User: How can an antibody cover a protein surface where greasy side chains lie among charges and exposed backbone groups, all with different chemical needs? The target is an SseB protein N-terminal domain-containing protein from Aerococcus.

Target sequence: MLYFMERKGGLLMTKDIEAVIDRYKEEKTGANTLALLQAVQKSQFQVLLAKDQDGARAGEQERLITVKSPDALTYLAVFTPRGLEAVLADLGPLNTKDLAYADLAAMFMDEKDNPQLAGFMINNNTDHIKFTRELIQKIART

Starting antibody Fv: VH: EVQLVESGGGLVQPGGSLRLSCAASEFTISDYNMSWVRQAPGKGLEWVSVIYKDGSTYYADSVKGRFTISRDNSKNTLYLQMNSLRAEDTGVYYCARASGRTPFYWGQGTLVTVSS VL: DIQMTQSPSSLSASVGDRVTITCQASQDIGRRLNWYQQKPGKAPKLLIFDTVLMHTGVPSRFSASGSGTDFTFTISSLQPEDIATYYCHQYSSIPTTFGQGTRLEIK

This is the structural model for those sequences.
Amino acid sequence: MLYFMERKGGLLMTKDIEAVIDRYKEEKTGANTLALLQAVQKSQFQVLLAKDQDGARAGEQERLITVKSPDALTYLAVFTPRGLEAVLADLGPLNTKDLAYADLAAMFMDEKDNPQLAGFMINNNTDHIKFTRELIQKIART
Amino acid sequence: EVQLVESGGGLVQPGGSLRLSCAASEFTISDYNMSWVRQAPGKGLEWVSVIYKDGSTYYADSVKGRFTISRDNSKNTLYLQMNSLRAEDTGVYYCARASGRTPFYWGQGTLVTVSS
Amino acid sequence: DIQMTQSPSSLSASVGDRVTITCQASQDIGRRLNWYQQKPGKAPKLLIFDTVLMHTGVPSRFSASGSGTDFTFTISSLQPEDIATYYCHQYSSIPTTFGQGTRLEIK
């Protein structure tokens, strides 16, 4: 059932998460929303990394890549393999890092952590699935 | 510490030649697309040339046939051979490391002046 | 070749002002557009790529939007350190091309 677990193993949930996203987008029922929330919690995503040239000269670590949503809030950009392939087909290869949901959620649990970020956005170029700080904290309480 | 250091700029007469160098450190240039972008004094940016990881090369029409982009992987250095120089080639020449067609990291630039 | 037309070519604004720069492509480039900042005497710096992506070091007052042929770059509250020339850049085809630039100054 958990393809992601097998491939962390492996990325068993990779196709499953993309299918769950597609069903949610097609019809936003309570059942499809719950399926999305459950699938995301069991998934691994890729983030993009880059440096600006001042940081590169100072030997600083690569920085996470963000997107500004139409709601004027800034989100960490995260990708499924399908979403990443689409971005990199135009942009070319960039450094990436794999983060499980637990790693992503940890970034938003303390209000002091990443205060400029409102949460993360899955596949900003195609699906625009937002996980706000409020939602992430709510999930952690249940 | 990604670094790109251009050199070889200077004053040259029209019709002359010049070779620019771009020494790279902290990464292997053959793993990336590498690009030259120039800027005439007080003017905007103009893409000049790219060499892809696979070694294929492309040029702006304004320099095609006169400029040659190349690299020496053993020296980790990118080159721009500029022949038949014209006054309109005057400007600062930047070396850049690209992802796809997008320059992400730029050197400091080297000034080329083409004047009689 | 794809031409990129930036507007305005220069702009003078006060600290705290909202600043908007527009960029128009001569043909549909999808989302394949970057914004560069160049401060006097310095190399250009990539601020925004793929129309809307930026690294965490880019101040939150910067944003961009657009698709197809019409793109915008916005500074929500201008700061003194934002004095620079800003360039849009398309990477849909070779040759890749830059807009002519927008020189931004503080009144």

Model: It has to bury the nonpolar groups while finding partners for polar ones that lose their water. Every structure and binding outcome here is computed from a model, not measured. Binder residues carry a VH or VL label, and all others belong to the target. Numbering is sequential along each chain.

User: Which binds more strongly, VL V52T/H55D or the starting design?

Model: The starting design, by prediction, so it remains the parent sequence. VL Thr52 trades packing on Val67 for a hydrogen bond to Asn124. VL Asp55 gains a salt bridge with Arg63 but loses the histidine's contact with Asp52, and a backbone bond between VH Val2 and Ala56 disappears. The new polar pairs may not repay these losses.

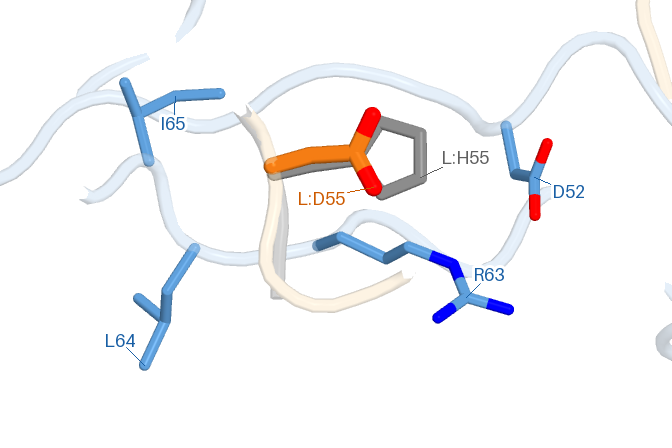
VL H55D is shown with the old side chain gray, the new one orange, and target Asp52, Arg63, Leu64 and Ile65 blue. Only one of the repeated predictions is pictured each time, with dashes for its possible hydrogen bonds; the text counts only contacts that most of the models share.

User: Is binding preserved with VH S99N/G100Y?

Model: No, predicted binding is reduced. In CDR-H3, VH Ser99 hydrogen-bonds to the backbone of Leu91, Gly92 and Pro93, while asparagine keeps only the Pro93 bond and rests against Leu94. Tyrosine gives up the backbone bond from VH Gly100 to Leu91 for glancing contacts. Small residues probably let this loop approach the target backbone.

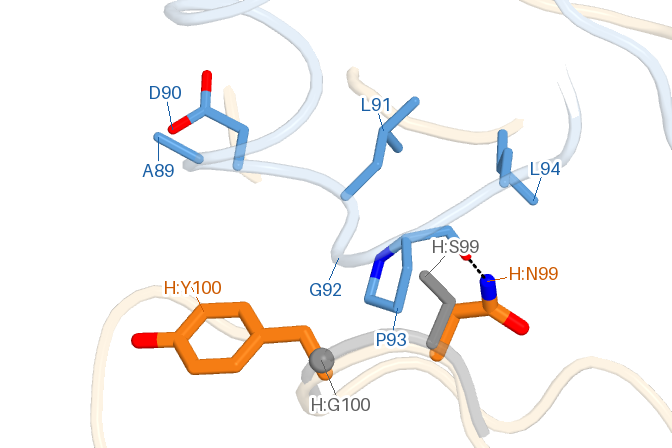
VH S99N/G100Y appears beside the target stretch from Ala89 to Leu94.

User: Does VH K53I with VL L53I bind more tightly or more loosely than the parent sequence?

Model: Far more loosely, by prediction, with no reliable bound arrangement. In the parent, VH Lys53 has no lasting target contact, while VL Leu53 lies against Ile65. That makes the VL substitution the likelier culprit, though neither is tested alone.

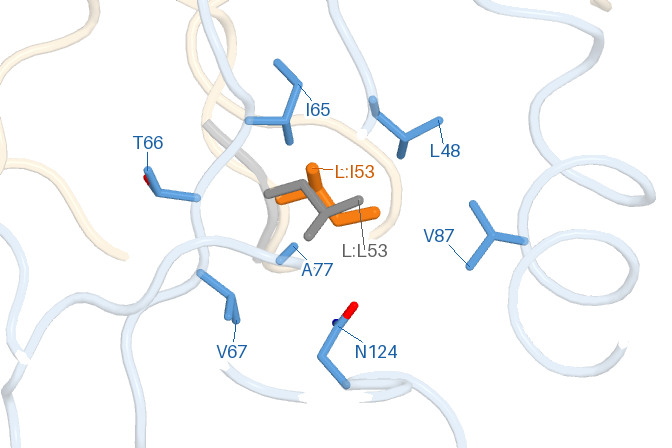
VL L53I is laid onto the parent's pose near target Ile65, Thr66 and Val67.

User: In which direction does binding move with VH S99I and VL Y91A?

Model: Sharply downward in the prediction, and the Fv cannot be placed with confidence. Isoleucine lacks the hydroxyl that VH Ser99 offers the target backbone, and alanine removes the VL Tyr91 ring that covers Asp90 and Leu91. Either loss could matter.

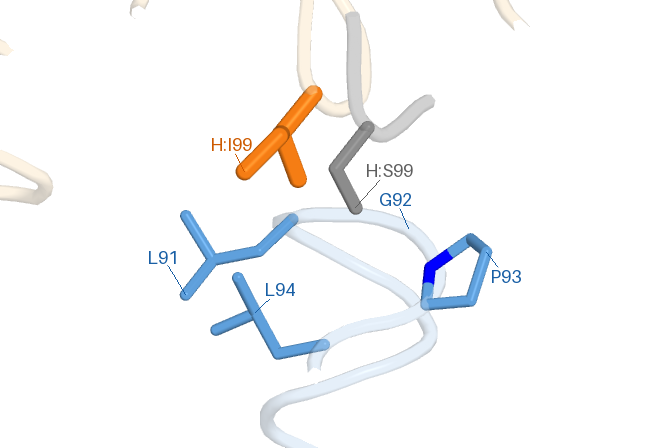
VH S99I is drawn with target Leu91, Gly92, Pro93 and Leu94.

User: Does VH Y105W with VL L53I leave binding better or worse?

Model: Much worse, as modelled, with no dependable complex. VH Tyr105 lies against Lys51 and hydrogen-bonds to its backbone, where tryptophan may be too bulky. VL L53I again accompanies a large drop, suggesting, without proof, that branching near the backbone fits poorly against Ile65.

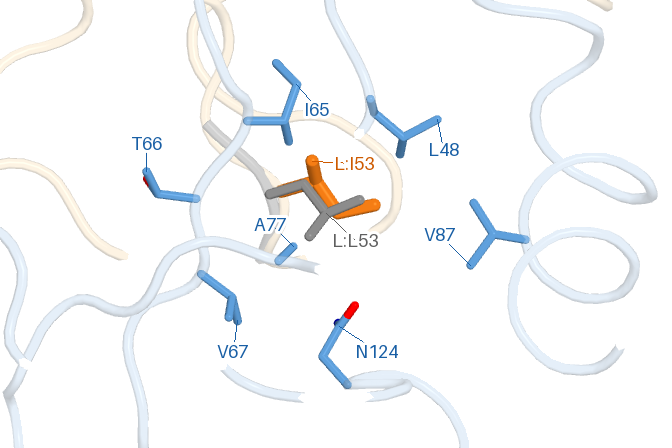
VL L53I is overlaid on the parent's pose among target Ile65, Val67, Ala77 and Val87.

User: Rank VH R101L/Y105N against the parent sequence.

Model: The parent is predicted to bind far more strongly, and the variant's placement is uncertain. VH Arg101 only grazes Leu91, so the more plausible cost is losing VH Tyr105. Asparagine is probably too short to reproduce its contacts with Lys51.

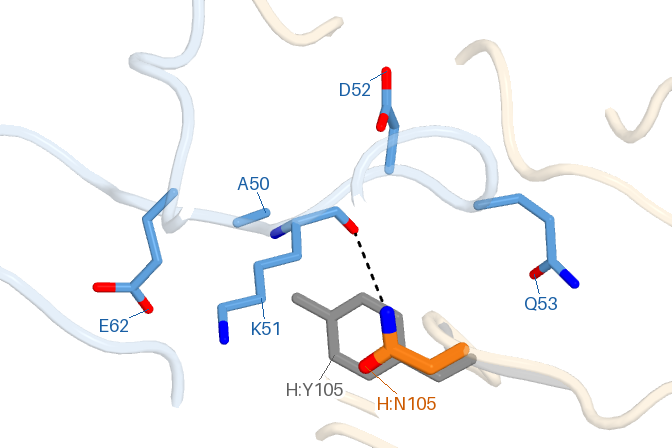
VH Y105N is shown with target Ala50, Lys51, Asp52 and Gln53.

User: Does binding hold up under VH F104L with VL R32P?

Model: No, it is predicted to weaken. VH Phe104 covers a nonpolar patch of Ala50, Leu91 and Leu94, which leucine leaves, merely brushing Gln53. VL Pro32 still touches Asp90 but cannot form the arginine's salt bridge. A new contact between VL Phe49 and Leu94 apparently does not compensate.

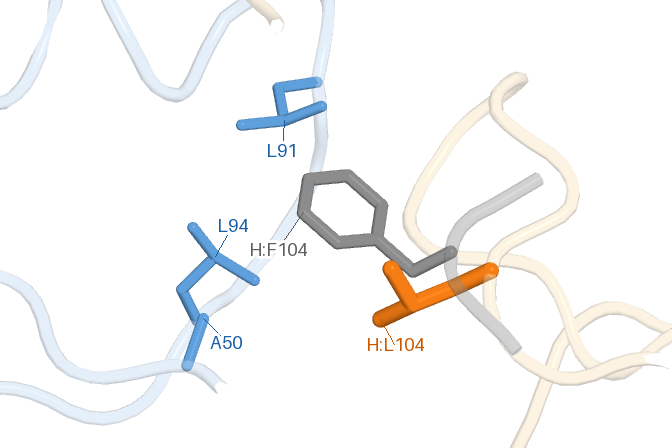
VH F104L appears with target Ala50, Leu91 and Leu94.

User: Is binding tighter or looser with VH S99L and VL Y91K?

Model: Much looser, by prediction, with no trustworthy pose. Leucine cannot make the side-chain hydrogen bonds of VH Ser99. Lysine could in principle pair with Asp90, but it lacks the flat face that VL Tyr91 sets against Asp90 and Leu91.

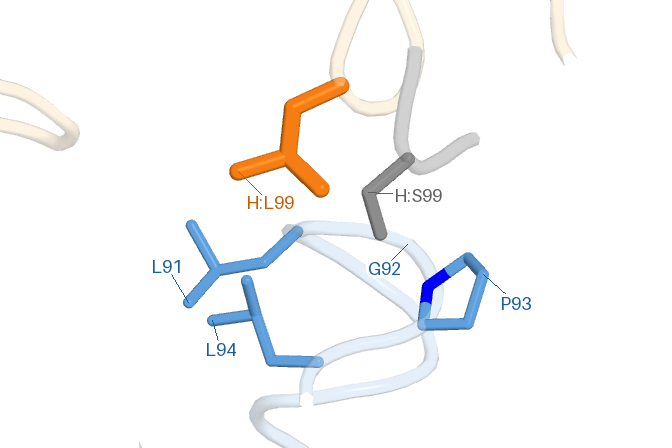
VH S99L is drawn beside target Leu91 through Leu94.

User: Which way does binding shift with VL D50N/T56Q?

Model: Upward: predicted binding improves, and this design becomes the parent sequence. In CDR-L2, VL Asp50 sits near the equally negative Asp90, and neutral asparagine probably relieves that repulsion. VL Gln56 keeps the threonine's backbone bond to Leu64, packs against Thr66 instead of Leu64, and hydrogen-bonds to Asn114. Either substitution could drive the gain, which survives lost contacts elsewhere with Gln53, Arg63 and Gly92.

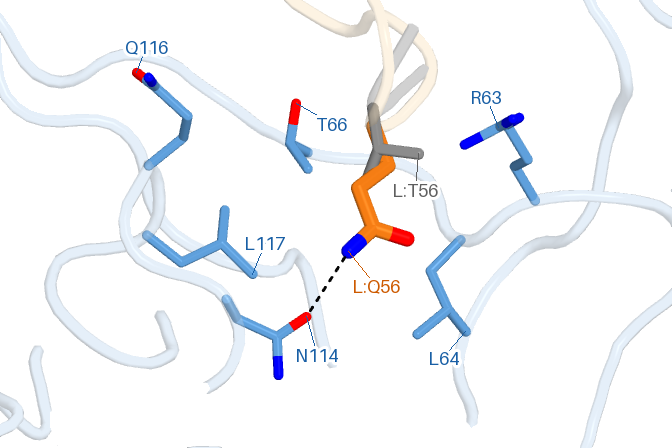
VL T56Q is shown among target Leu64, Thr66, Asn114 and Leu117.

User: Is VH Y105S with VL F49M better or worse than this parent?

Model: Far worse in predicted binding, and no convincing complex emerges. Both substitutions remove rings: VH Tyr105 now rests on Lys51 and Ala56, and the framework residue VL Phe49 spans Ile65 and Leu91. Small serine and flexible methionine probably cannot supply the same broad surfaces.

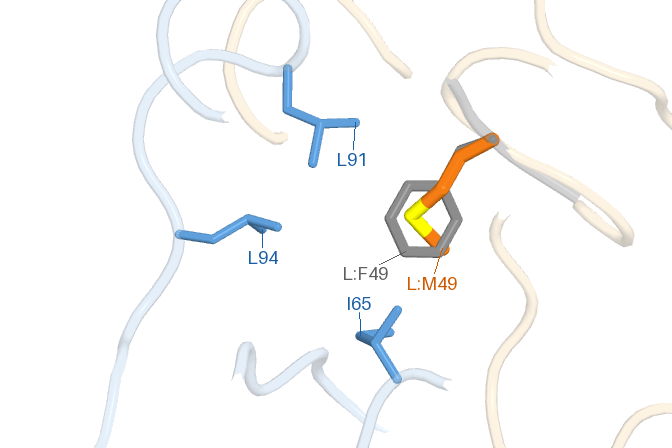
VL F49M appears with target Ile65, Leu91 and Leu94.

User: Which is stronger, the parent sequence or VH Y105F with VL H55L?

Model: The variant is predicted to be stronger, and both substitutions carry forward. VH Phe105 loses the hydrogen bond to Lys51 but lies along Lys51, Asp52, Gln53 and Ala56, suggesting that the ring matters more than the hydroxyl. Where VL His55 touches Asp52, leucine also reaches Ala50 and Arg63. Even charged residues have carbon stretches to pack against, which may explain the pair's gain.

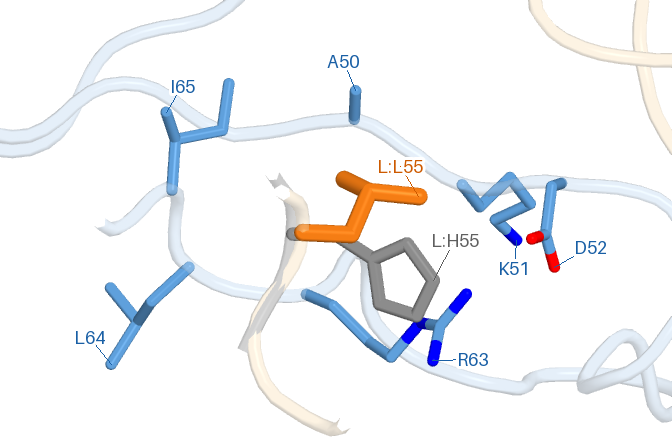
VL H55L is drawn with target Ala50, Asp52, Arg63 and Ile65.

User: Is binding maintained with VL R31P/Y91E?

Model: No, modelled binding falls. In CDR-L1, proline loses the contact of VL Arg31 with Asn125. In CDR-L3, glutamate only skims Asp90, against which VL Tyr91 packs, and its negative charge may be unwelcome there.

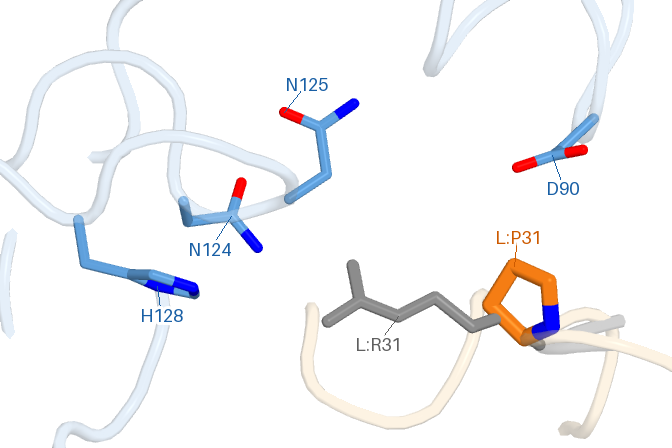
VL R31P is shown near target Asp90, Asn124, Asn125 and His128.

User: Does VL R32K/F49Y bind more tightly or more loosely?

Model: Far more loosely, by prediction, and without a reliable pose the cause is unclear. Lysine may not match the geometry of the salt bridge from VL Arg32 to Asp90, or tyrosine may bury a hydroxyl where VL Phe49 meets Ile65 and Leu91.

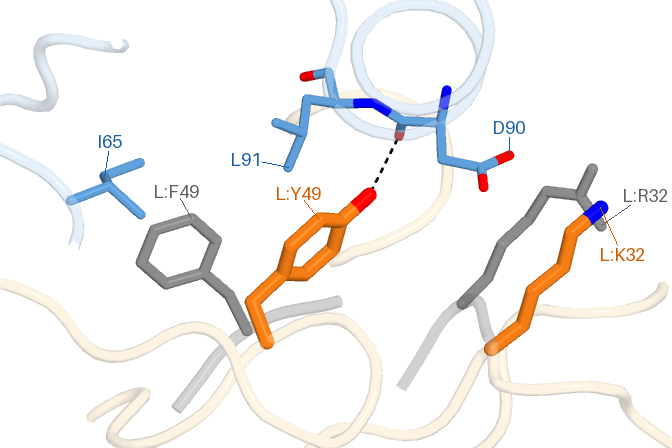
VL R32K/F49Y appears with target Ile65, Asp90 and Leu91.

User: What is the direction of change for VH F104R with VL L55E?

Model: Steeply downward in predicted binding, with no settled complex. Both put charge where nonpolar side chains pack: VH Phe104 against Ala50 and Leu94, and VL Leu55 against Ala50, Asp52 and Arg63. Like the earlier aspartate at VL position 55, glutamate might attract Arg63 yet be repelled by Asp52.

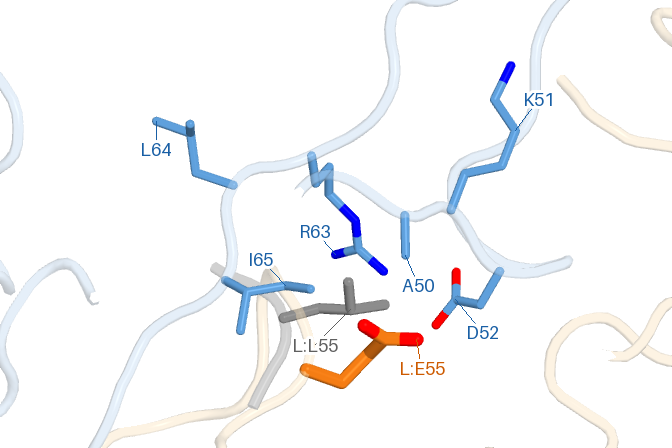
VL L55E is laid onto the parent's pose beside target Ala50, Asp52 and Arg63.

User: Does VH R101M with VL F49I bind better or worse?

Model: Worse, as computed. VL Ile49 keeps the phenylalanine's contact with Leu91 but loses Ile65, and VH Met101 drops the arginine's faint touch on Leu91. Packing by VH Phe105 and VL Leu55 also thins, so the missing ring may help seat the wider interface.

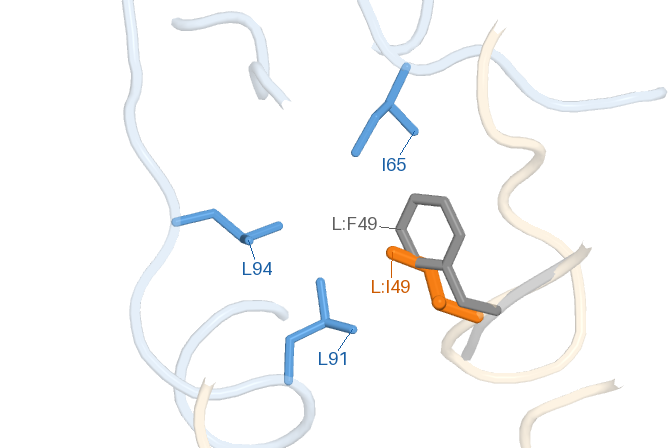
VL F49I is drawn with target Ile65, Leu91 and Leu94.

User: How does VL R31K/Q56M rank against the parent sequence?

Model: The variant is predicted to bind more strongly and becomes the parent. VL Met56 retains the glutamine's backbone bonds with Arg63 and Leu64 and its current packing on Leu64 and Thr66, and adds Leu117. VL Lys31 only grazes Asp90 and Asn125, where arginine packs against Asn125. The added hydrophobic contact is the likelier explanation, though it is not isolated.

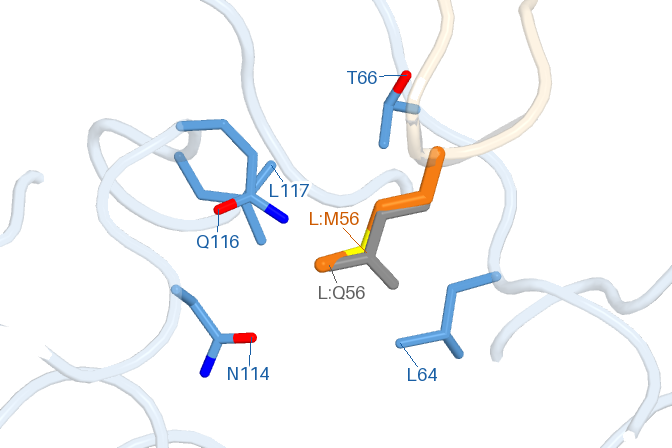
VL Q56M is shown among target Leu64, Thr66, Gln116 and Leu117.

User: Is binding preserved with VL F49T/Y91K?

Model: No, it is predicted to drop greatly, with no dependable pose. Threonine is probably too small to span Ile65 and Leu91 as VL Phe49 does, and lysine removes the VL Tyr91 ring from Asp90.

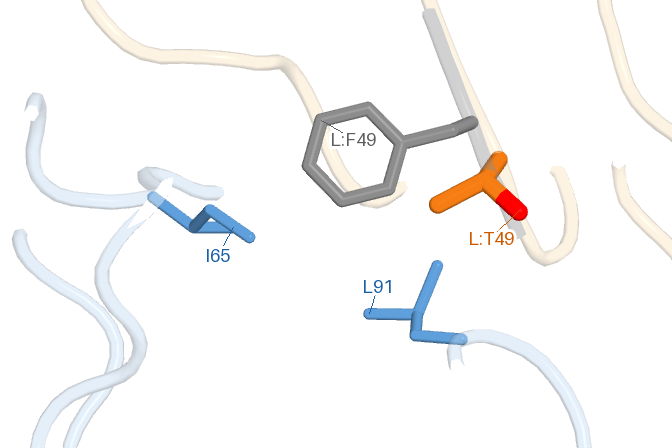
VL F49T appears beside target Ile65 and Leu91.

User: Which design is best overall?

Model: The one carrying VH Y105F and VL R31K/D50N/H55L/T56M. It is predicted to bind far better than the start, with a confidently modelled interface.

Final sequence: VH: EVQLVESGGGLVQPGGSLRLSCAASEFTISDYNMSWVRQAPGKGLEWVSVIYKDGSTYYADSVKGRFTISRDNSKNTLYLQMNSLRAEDTGVYYCARASGRTPFFWGQGTLVTVSS VL: DIQMTQSPSSLSASVGDRVTITCQASQDIGKRLNWYQQKPGKAPKLLIFNTVLMLMGVPSRFSASGSGTDFTFTISSLQPEDIATYYCHQYSSIPTTFGQGTRLEIK

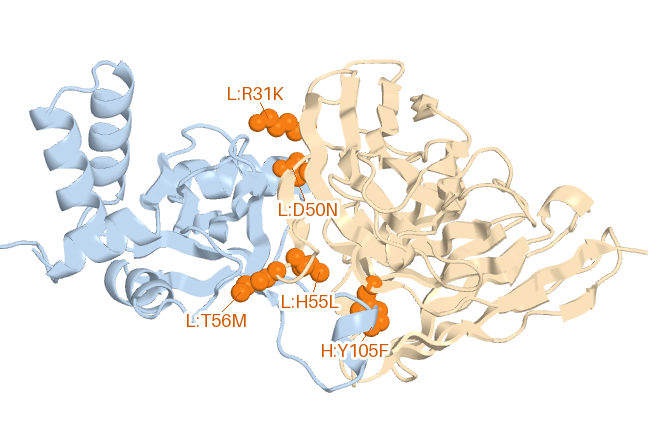
The whole final complex shows the target in pale blue, the binder in pale orange, and side chains that differ from the start as orange spheres.

User: What does this target want from a binder?

Model: The predictions favor a CDR-L2 that pairs its backbone with the target strand at Leu64 and Thr66, through VL Met56 and VL Met54. Around those bonds they favor nonpolar side chains: VL Val52 and VL Leu53 over Val67 and Ile65, VL Leu55 by Ala50, and VL Met56 reaching Leu117.

They also favor aromatic rings, with VL Phe49 across Ile65 and Leu91, VH Phe104 on Ala50 and Leu94, and VH Phe105 along Lys51 to Gln53. Asp90 is best served by VL Arg32, VL Tyr91 and a neutral VL position 50, while VL Lys45 pairs with Asp54.

Because the substitutions come in pairs, advice on any single position is an inference. Still, the predictions favor keeping VH Ser99 and VH Gly100 small, and avoiding isoleucine at VL position 53, acids at VL position 55 or near Asp90, and nonaromatic replacements for those interface rings.